Interviewer: The target is phosphoribosyl-ATP pyrophosphohydrolase: MSDTLQNTAEWFRQASPTPSAQNLSTQMGVHFEEVREMILELTPRTPEADVILKAANAALENLQALLKRDATAIGVHPGDHKLFLDSLCDQIVTATGVGTFFGMDVPGAMAEVNASNWSKFVDGKPIRDPDTQKILKGPDYFKPDLTKYLPQ

The starting minibinder is: NKDEETFAKIDRVYNEFQAKKGKVLDAYEDSDDEEEARRLVELAVELTEIFLEQAEEILEEARQ

Structure prediction before any mutation:
Amino acid sequence: MSDTLQNTAEWFRQASPTPSAQNLSTQMGVHFEEVREMILELTPRTPEADVILKAANAALENLQALLKRDATAIGVHPGDHKLFLDSLCDQIVTATGVGTFFGMDVPGAMAEVNASNWSKFVDGKPIRDPDTQKILKGPDYFKPDLTKYLPQ
Amino acid sequence: NKDEETFAKIDRVYNEFQAKKGKVLDAYEDSDDEEEARRLVELAVELTEIFLEQAEEILEEARQ
């Protein structure tokens, strides 16, 4: 069985083999952007829940913007690296739990997302826009289709 | 119904807030002046606090 988490880590090592401080800060911002996108898929059933969701989204939007722009504003003390790693692992565990409780095939979906990410590369290597340094989508890129991983 | 009116009031103040903060965060992303960037982050925080106060007032009014 393929190790999707291992392959995802390798994908990032190929994409940014020597990440700068700003690359790290930006990656944390992108992570919170994904949390915001999940929040936007939640439907509030009470006005109180609506305010809570909007307030959380607004605060995370500010955090995302700060992290993407200013690598010096937020960091992780070296003494807290073990706790920070534990928190990252717990985010993976709990996200998997949410999908599993919805009856979704999270492992299958993750394998498809991983294959899609690697399909951006040419011969296993990123191709970058010379002006922006963003990773381009190679000619064999395909967008993931998660439909078959939803509950039957 | 009563909840639908409350949702609408929340949406109105939220949309006004998001339009203002969206412009502030766009300017922040593009800023190359650190003093301006600091003022823009402070403004984004202030706008967020104002939205929260307005939303809490709407919820309080709905309870009465």
């Amino acid at each position: 069985m393929s190790d999707t988490l291992q392959n995802t880590a390798e994908w990032f090592r190929q994409a940014s083999p020597t990440p700068s401080a700003q690359n790290l800060s930006t990656q944390m911002g992108v992570h919170f952007e994904e949390v915001r996108e999940m929040i936007l898929e939640l439907t509030p059933r009470t006005p109180e829940a609506d305010v809570i969701l909007k307030a959380a989204n607004a605060a995370l939007e500010n955090l995302q913007a700060l992290l993407k722009r200013d690598a010096t504003a937020i960091g992780v003390h070296p003494g807290d690296h073990k706790l920070f790693l534990d928190s990252l692992c717990d985010q993976i565990v709990t996200a998997t739990g949410v999908g599993t409780f919805f009856g979704m095939d999270v492992p299958g979906a993750m394998a498809e997302v991983n294959a899609s990410n690697w399909s951006k590369f040419v011969d296993g290597k990123p191709i970058r826009d010379p002006d922006t340094q963003k990773i381009l989508k190679g000619p064999d890129y395909f967008k993931p289709d998660l439909t078959k991983y939803l509950p039957q | 119904n009563k909840d639908e009116e409350t949702f609408a009031k929340i949406d109105r103040v939220y949309n006004e807030f998001q339009a203002k903060k969206g412009k502030v965060l766009d300017a922040y992303e593009d800023s190359d002046d650190e003093e301006e960037a600091r003022r823009l982050v402070e403004l984004a925080v202030e706008l967020t606090e104002i939205f929260l106060e307005q939303a809490e007032e709407i919820l309080e009014e709905a309870r009465q």

All structures and binding effects here are predicted, not measured.

The first trial makes the binder mutations I10L and E34L. Ile10 rests against target Pro47, Val51 and Lys54, and Glu34 forms a salt bridge with target Arg69. Is predicted binding enhanced?

Designer: No, diminished, so the starting design remains our template. Leu10 keeps target Pro47 and Val51 but trades Lys54 for Asp50, and Leu34 has no lasting contact. Binder Arg63 gains a salt bridge to target Glu48. Losing the charge pair at target Arg69 may be the cost, but neither mutation is isolated.

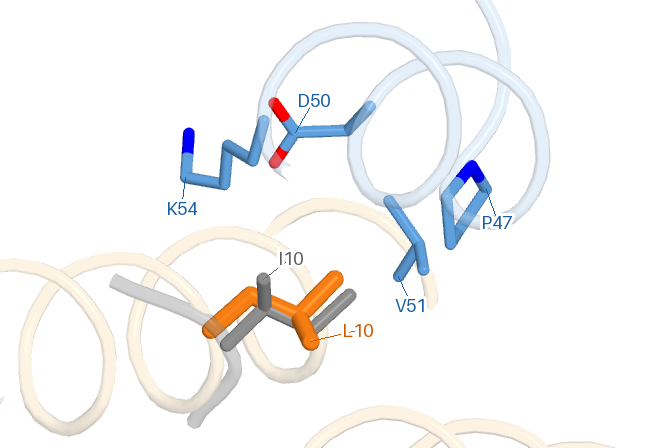
I10L beside target Pro47, Asp50, Val51 and Lys54, with the old side chain gray, the new one orange and target residues blue. Each close-up shows one of several predicted models, with close polar atoms joined by dashes; only those that persist from model to model count as bonds in the text.

Interviewer: Binder Tyr28, in the first helix, lies against target Ala65, Leu66 and Arg69. What is the expected outcome of Y28F?

Designer: Probably unchanged binding, and the template stays. Phenylalanine meets the same residues, suggesting that the ring makes the contact and the hydroxyl adds little.

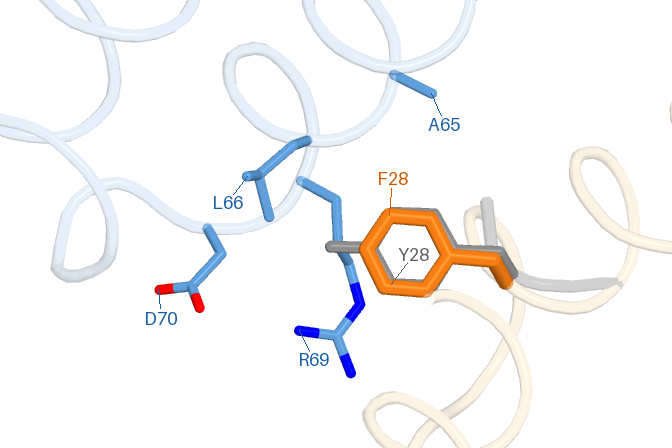
Y28F beside target Ala65, Leu66, Arg69 and Asp70.

Interviewer: Binder Glu35, in the second helix, has no stable target contact. Which should bind more tightly, E35D or the template?

Designer: Neither; they look equivalent in the prediction, so we keep the template. The shorter aspartate retains the charge and also stays out of the interface, which probably explains the tie.

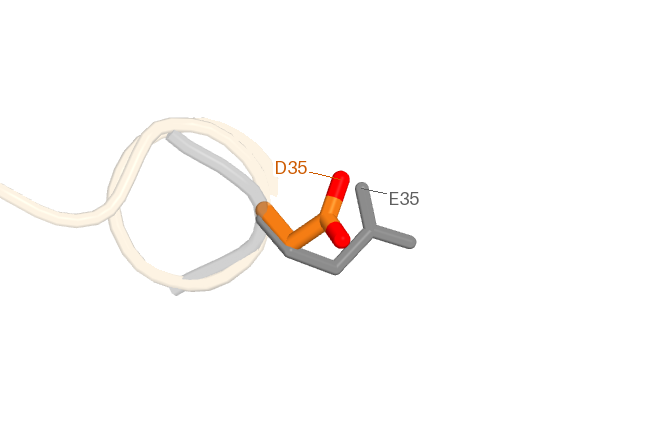
E35D, with no target residue near enough to draw.

Interviewer: Next come Y14I, F51Y and L59Q. Binder Tyr14 and Phe51 both touch target Lys54, Tyr14 hydrogen-bonds to target Asn57, and binder Leu59 covers target Pro47, Glu48 and Val51. Is modelled binding enhanced?

Designer: No, greatly diminished, and the variant cannot be placed reliably on the target. Removing a ring and adding polar groups at two hydrophobic contacts could each hurt, but their effects cannot be separated.

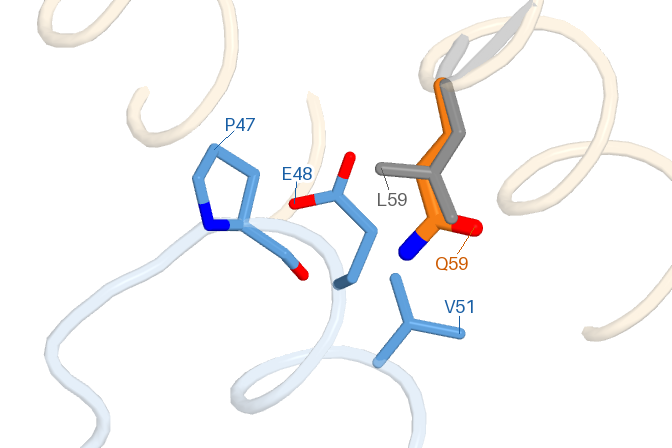
L59Q, laid onto the template's pose, beside target Pro47, Glu48 and Val51.

Interviewer: Binder Lys21 forms a salt bridge with target Glu61 and hydrogen-bonds to the target's Asn62 and Ala58 backbone. What is expected of K21H together with I10M, at the contact with target Pro47, Val51 and Lys54?

Designer: Probably much weaker binding, with no dependable arrangement to inspect. Histidine is shorter than lysine and mostly neutral, so it may fail to sustain that polar network, though the methionine could also contribute.

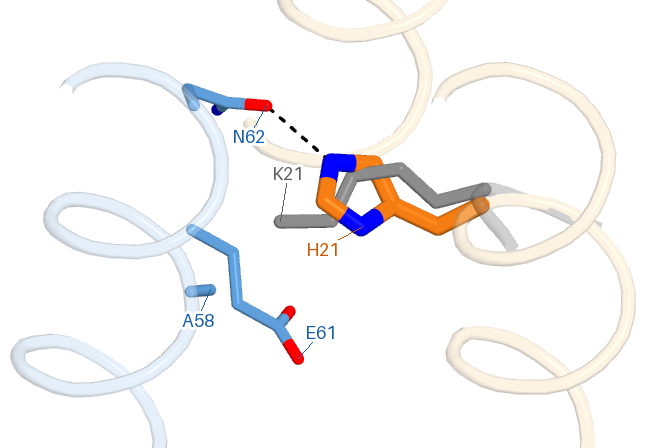
K21H beside target Ala58, Glu61 and Asn62.

Interviewer: L59H alone changes the second-helix leucine that covers target Pro47, Glu48 and Val51. Which is predicted to bind more tightly, variant or template?

Designer: The template, by far. The variant's position is uncertain, but the loss belongs to this one mutation. A polar ring probably suits the proline and valine surface much less than leucine does.

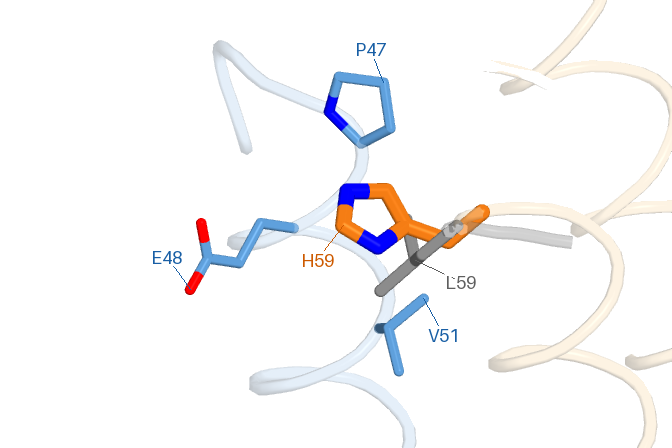
L59H beside target Pro47, Glu48 and Val51.

Interviewer: One helical turn away, binder Ala55 sits against target Val51. Does A55G enhance predicted binding?

Designer: Yes, and this variant becomes the template. Gly55 only grazes target Val51, so the contacts do not explain the gain. Glycine usually destabilizes a helix, but removing the methyl might let neighboring side chains settle better.

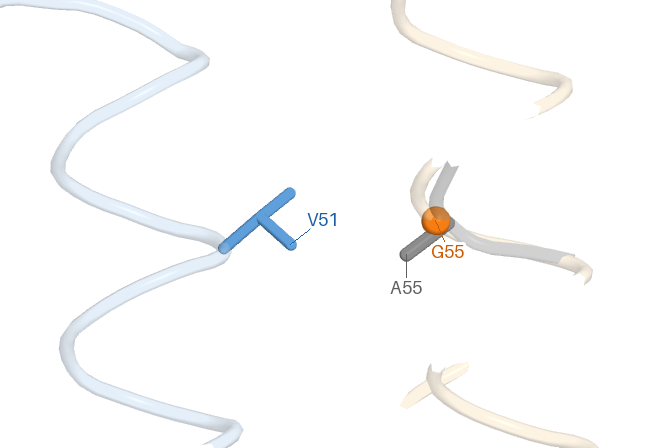
A55G beside target Val51.

Interviewer: What is the expected outcome of L59R, replacing the leucine over target Pro47, Glu48 and Val51?

Designer: Probably greatly diminished binding, and no trustworthy complex emerges. Arginine could in principle pair with target Glu48, but as with histidine, the need for nonpolar cover seems to dominate.

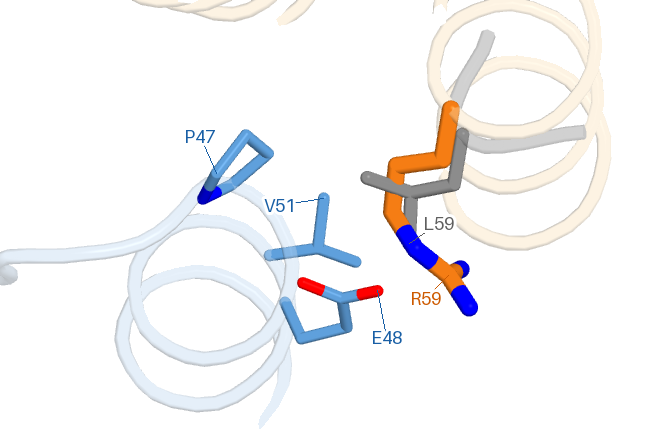
L59R beside target Pro47, Glu48 and Val51.

Interviewer: Now take F7H, S31D and A37Q. Binder Phe7 lies on target Thr46, Pro47 and Asp50. Ser31, in the binder's loop, has a backbone hydrogen bond with target Arg69, which binder Ala37 just brushes. Which design should bind more tightly?

Designer: The template, by a wide predicted margin. The new contacts are too uncertain to read. A more polar ring at binder position 7 may cover the target's proline poorly, but any of the three could be responsible.

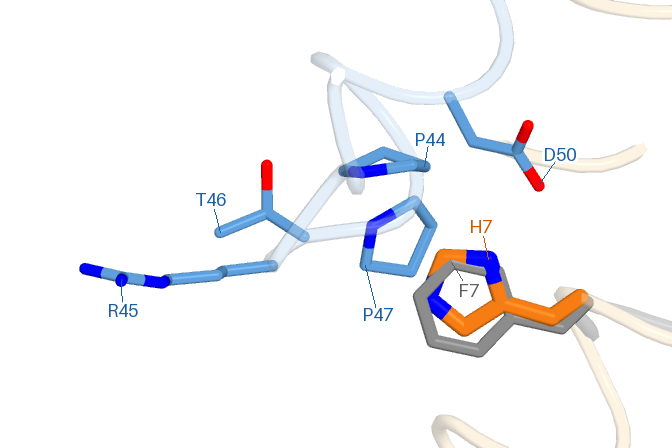
F7H beside target Pro44, Arg45, Thr46, Pro47 and Asp50.

Interviewer: Asp32, also in the binder's loop, only skims target Arg69. Does D32E enhance computed binding?

Designer: No, it is essentially unaltered, and the template stays. Glu32 remains marginal, though binder Ser31 gains a hydrogen bond to target Arg69. Keeping the same charge at the rim probably changes little.

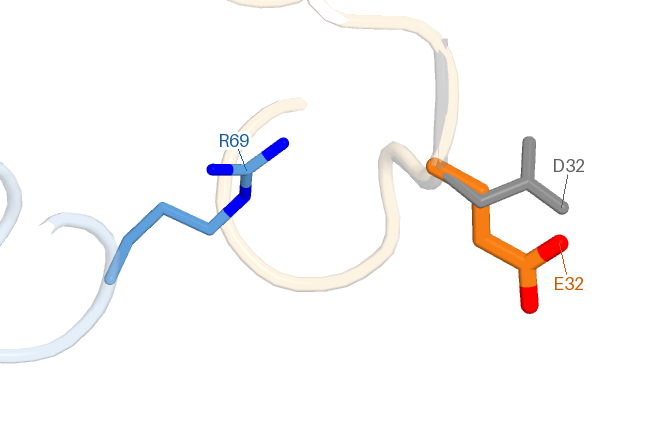
D32E beside target Arg69.

Interviewer: Binder Thr6 touches target Pro47, and Tyr28 spans target Ala65, Leu66 and Arg69. Binder Tyr28 and Ser31 both have backbone hydrogen bonds with that arginine. What is expected of T6S, Y28V and S31V?

Designer: Probably diminished binding. Ser6 keeps its contact and both backbone bonds survive, but Val28 no longer reaches target Ala65 or Leu66. Binder Gln18 loses a hydrogen bond to target Glu61, while binder Thr48 gains contact with target Ala58. The missing ring is a plausible cause, though not an isolated one.

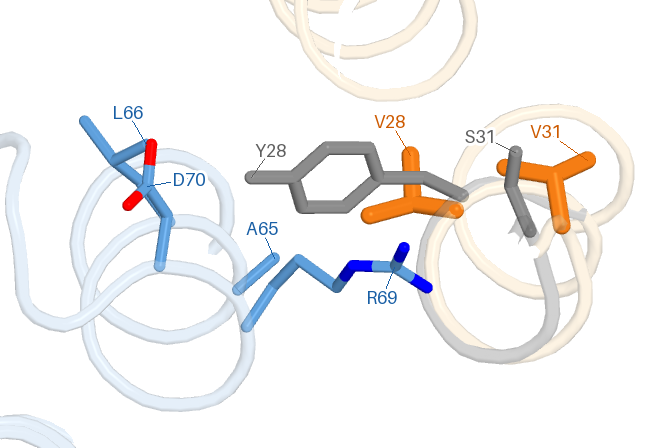
Y28V and S31V beside target Ala65, Leu66, Arg69 and Asp70.

Interviewer: D3M changes an aspartate resting on target Pro47, and S31D changes the serine with the backbone bond to target Arg69. Does this pair or the template bind more tightly in the prediction?

Designer: The template, by a large margin. Both new residues keep those contacts, which leaves the loss unexplained. Asp31 adds charge to an already acidic stretch of the binder and might strain the loop, but Met3 cannot be excluded.

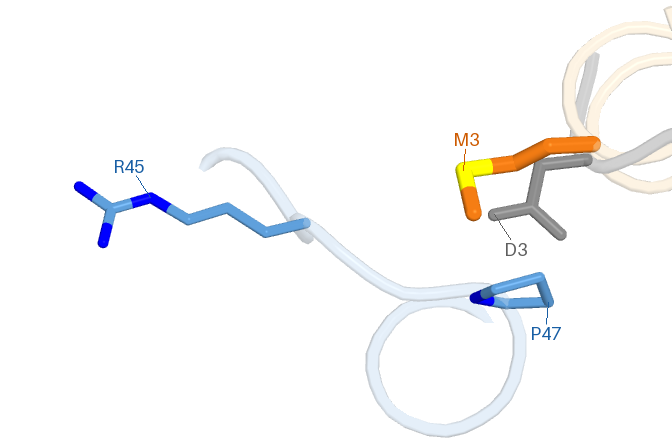
D3M beside target Arg45 and Pro47.

Interviewer: Consider E16T, F17V and Y28F in the binder's first helix. Glu16 has no persistent target contact, Phe17 touches target Ala58, and Tyr28 spans target Ala65, Leu66 and Arg69. Is predicted binding enhanced?

Designer: Yes, and all three enter the template. Phe28 preserves the tyrosine's contacts, while Thr16 and Val17 make no lasting ones. Binder Thr48 now meets target Ala58, and binder Phe51 reaches target Val51. Y28F alone is neutral on the earlier template, so perhaps less bulk at position 17 lets the second helix settle closer, but the credit cannot be assigned.

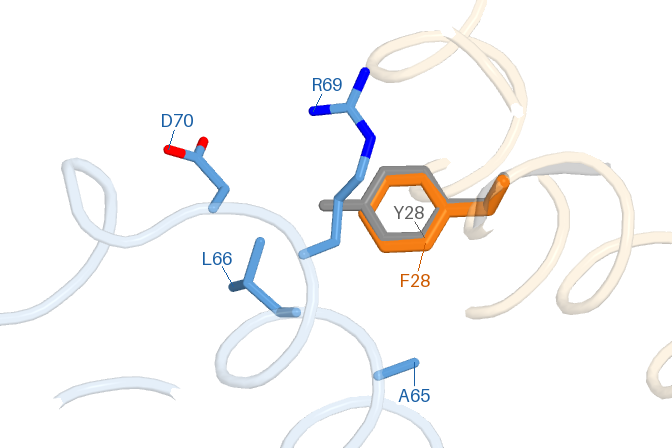
Y28F beside target Ala65, Leu66, Arg69 and Asp70.

Interviewer: What is expected of F7K with L40N? Binder Phe7 covers target Thr46, Pro47 and Asp50, while binder Leu40 is outside the interface.

Designer: Probably much weaker binding. Lys7 keeps target Pro47 and hydrogen-bonds to the backbone of target Pro44, but loses the other contacts. That bond may be a poor substitute for a broad ring. Asn40 stays off the target, though it could unsettle the binder's fold.

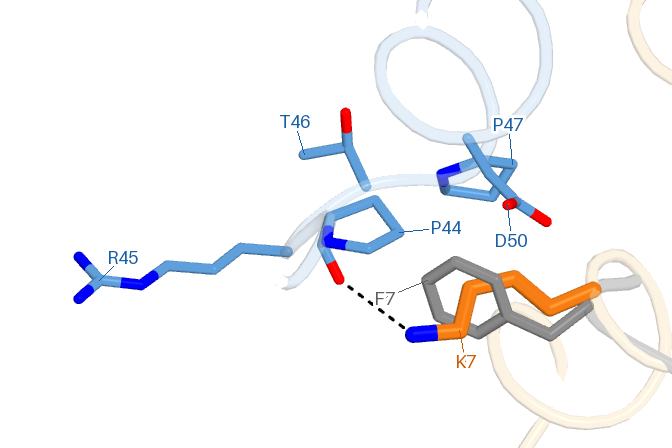
F7K beside target Pro44, Arg45, Thr46, Pro47 and Asp50.

Interviewer: V41I and L43E change second-helix residues that make no regular contact with the target. Which should bind more tightly, variant or template?

Designer: The variant is predicted to, and it becomes the template. Ile41 just brushes target Asn62, and Glu43 stays clear. Such sparse contact does not explain the gain, which may come from within the binder.

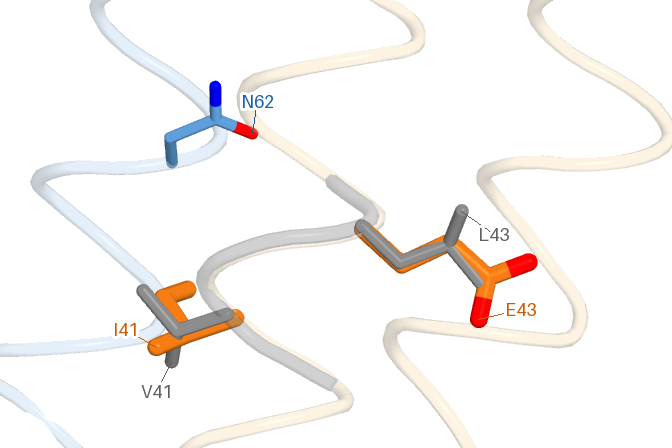
V41I and L43E with target Asn62.

Interviewer: F7Q replaces the ring over target Thr46, Pro47 and Asp50, and V45T replaces a valine grazing target Asn62. Does the pair enhance modelled binding?

Designer: No, it is greatly diminished. Gln7 keeps target Pro47 and Asp50 but loses Thr46, and binder Ile10 loses target Asp50. Thr45 remains marginal, while binder Ala44 gains a backbone hydrogen bond with target Asn62. Every polar replacement of binder Phe7 accompanies a large loss, suggesting that the hydrophobic ring matters, though none comes alone.

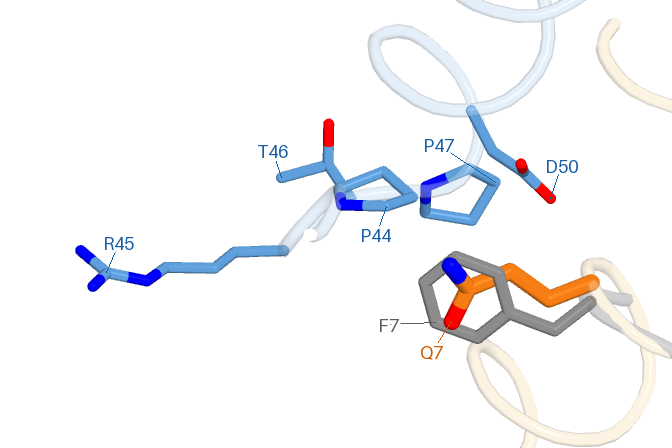
F7Q beside target Pro44, Arg45, Thr46, Pro47 and Asp50.

Interviewer: Binder Asp32 and Ala37 lightly touch target Arg69, and binder Arg63 forms a salt bridge with target Glu48. What is expected of D32K, A37P and R63D?

Designer: Probably diminished binding. Lys32 and Asp63 lose contact, while Pro37 still skims the arginine. Binder Glu34 also loses its salt bridge to target Arg69, and binder Leu25 loses target Ala65. Both charge reversals may repel their former partners, and proline may distort the second helix.

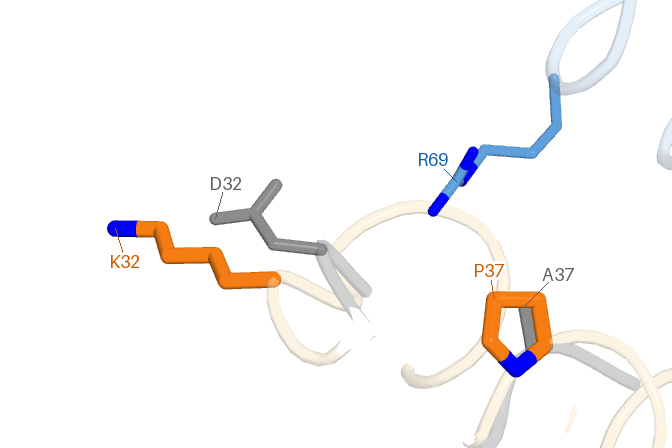
A37P and D32K beside target Arg69.

Interviewer: Which design is best overall?

Designer: The one carrying E16T, F17V, Y28F, V41I, L43E and A55G. It is predicted to bind far better than the start, with a confidently modelled interface.

Its sequence is: NKDEETFAKIDRVYNTVQAKKGKVLDAFEDSDDEEEARRLIEEAVELTEIFLEQGEEILEEARQ

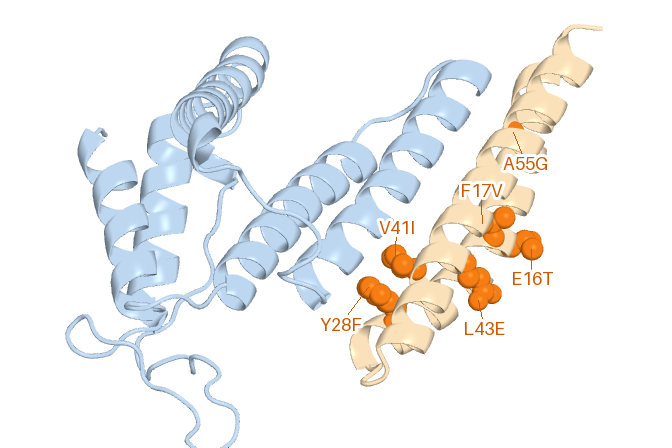
The final complex, with the target pale blue, the binder pale orange and side chains that differ from the start as orange spheres.

Interviewer: What does this target want from a binder?

Designer: The predictions favor hydrophobic cover around target Pro47 and Val51, supplied by binder Phe7, Ile10, Phe51 and Leu59. The clearest evidence is for leucine at binder position 59 and for glycine over alanine at 55. At the other end, they favor an aromatic ring at binder position 28, tyrosine or phenylalanine, over target Ala65, Leu66 and Arg69.

The favored design also matches the target's polar groups, though the support comes from combined mutations. Binder Tyr14 bonds to target Asn57, binder Lys21 engages target Glu61 and Asn62, and binder Glu34 and Arg63 pair with target Arg69 and Glu48, respectively.

The predictions disfavor polar or charged residues at binder position 59 and probably 7. More tentatively, they disfavor a small side chain at 28, aspartate at 31, and mutations that break those salt bridges.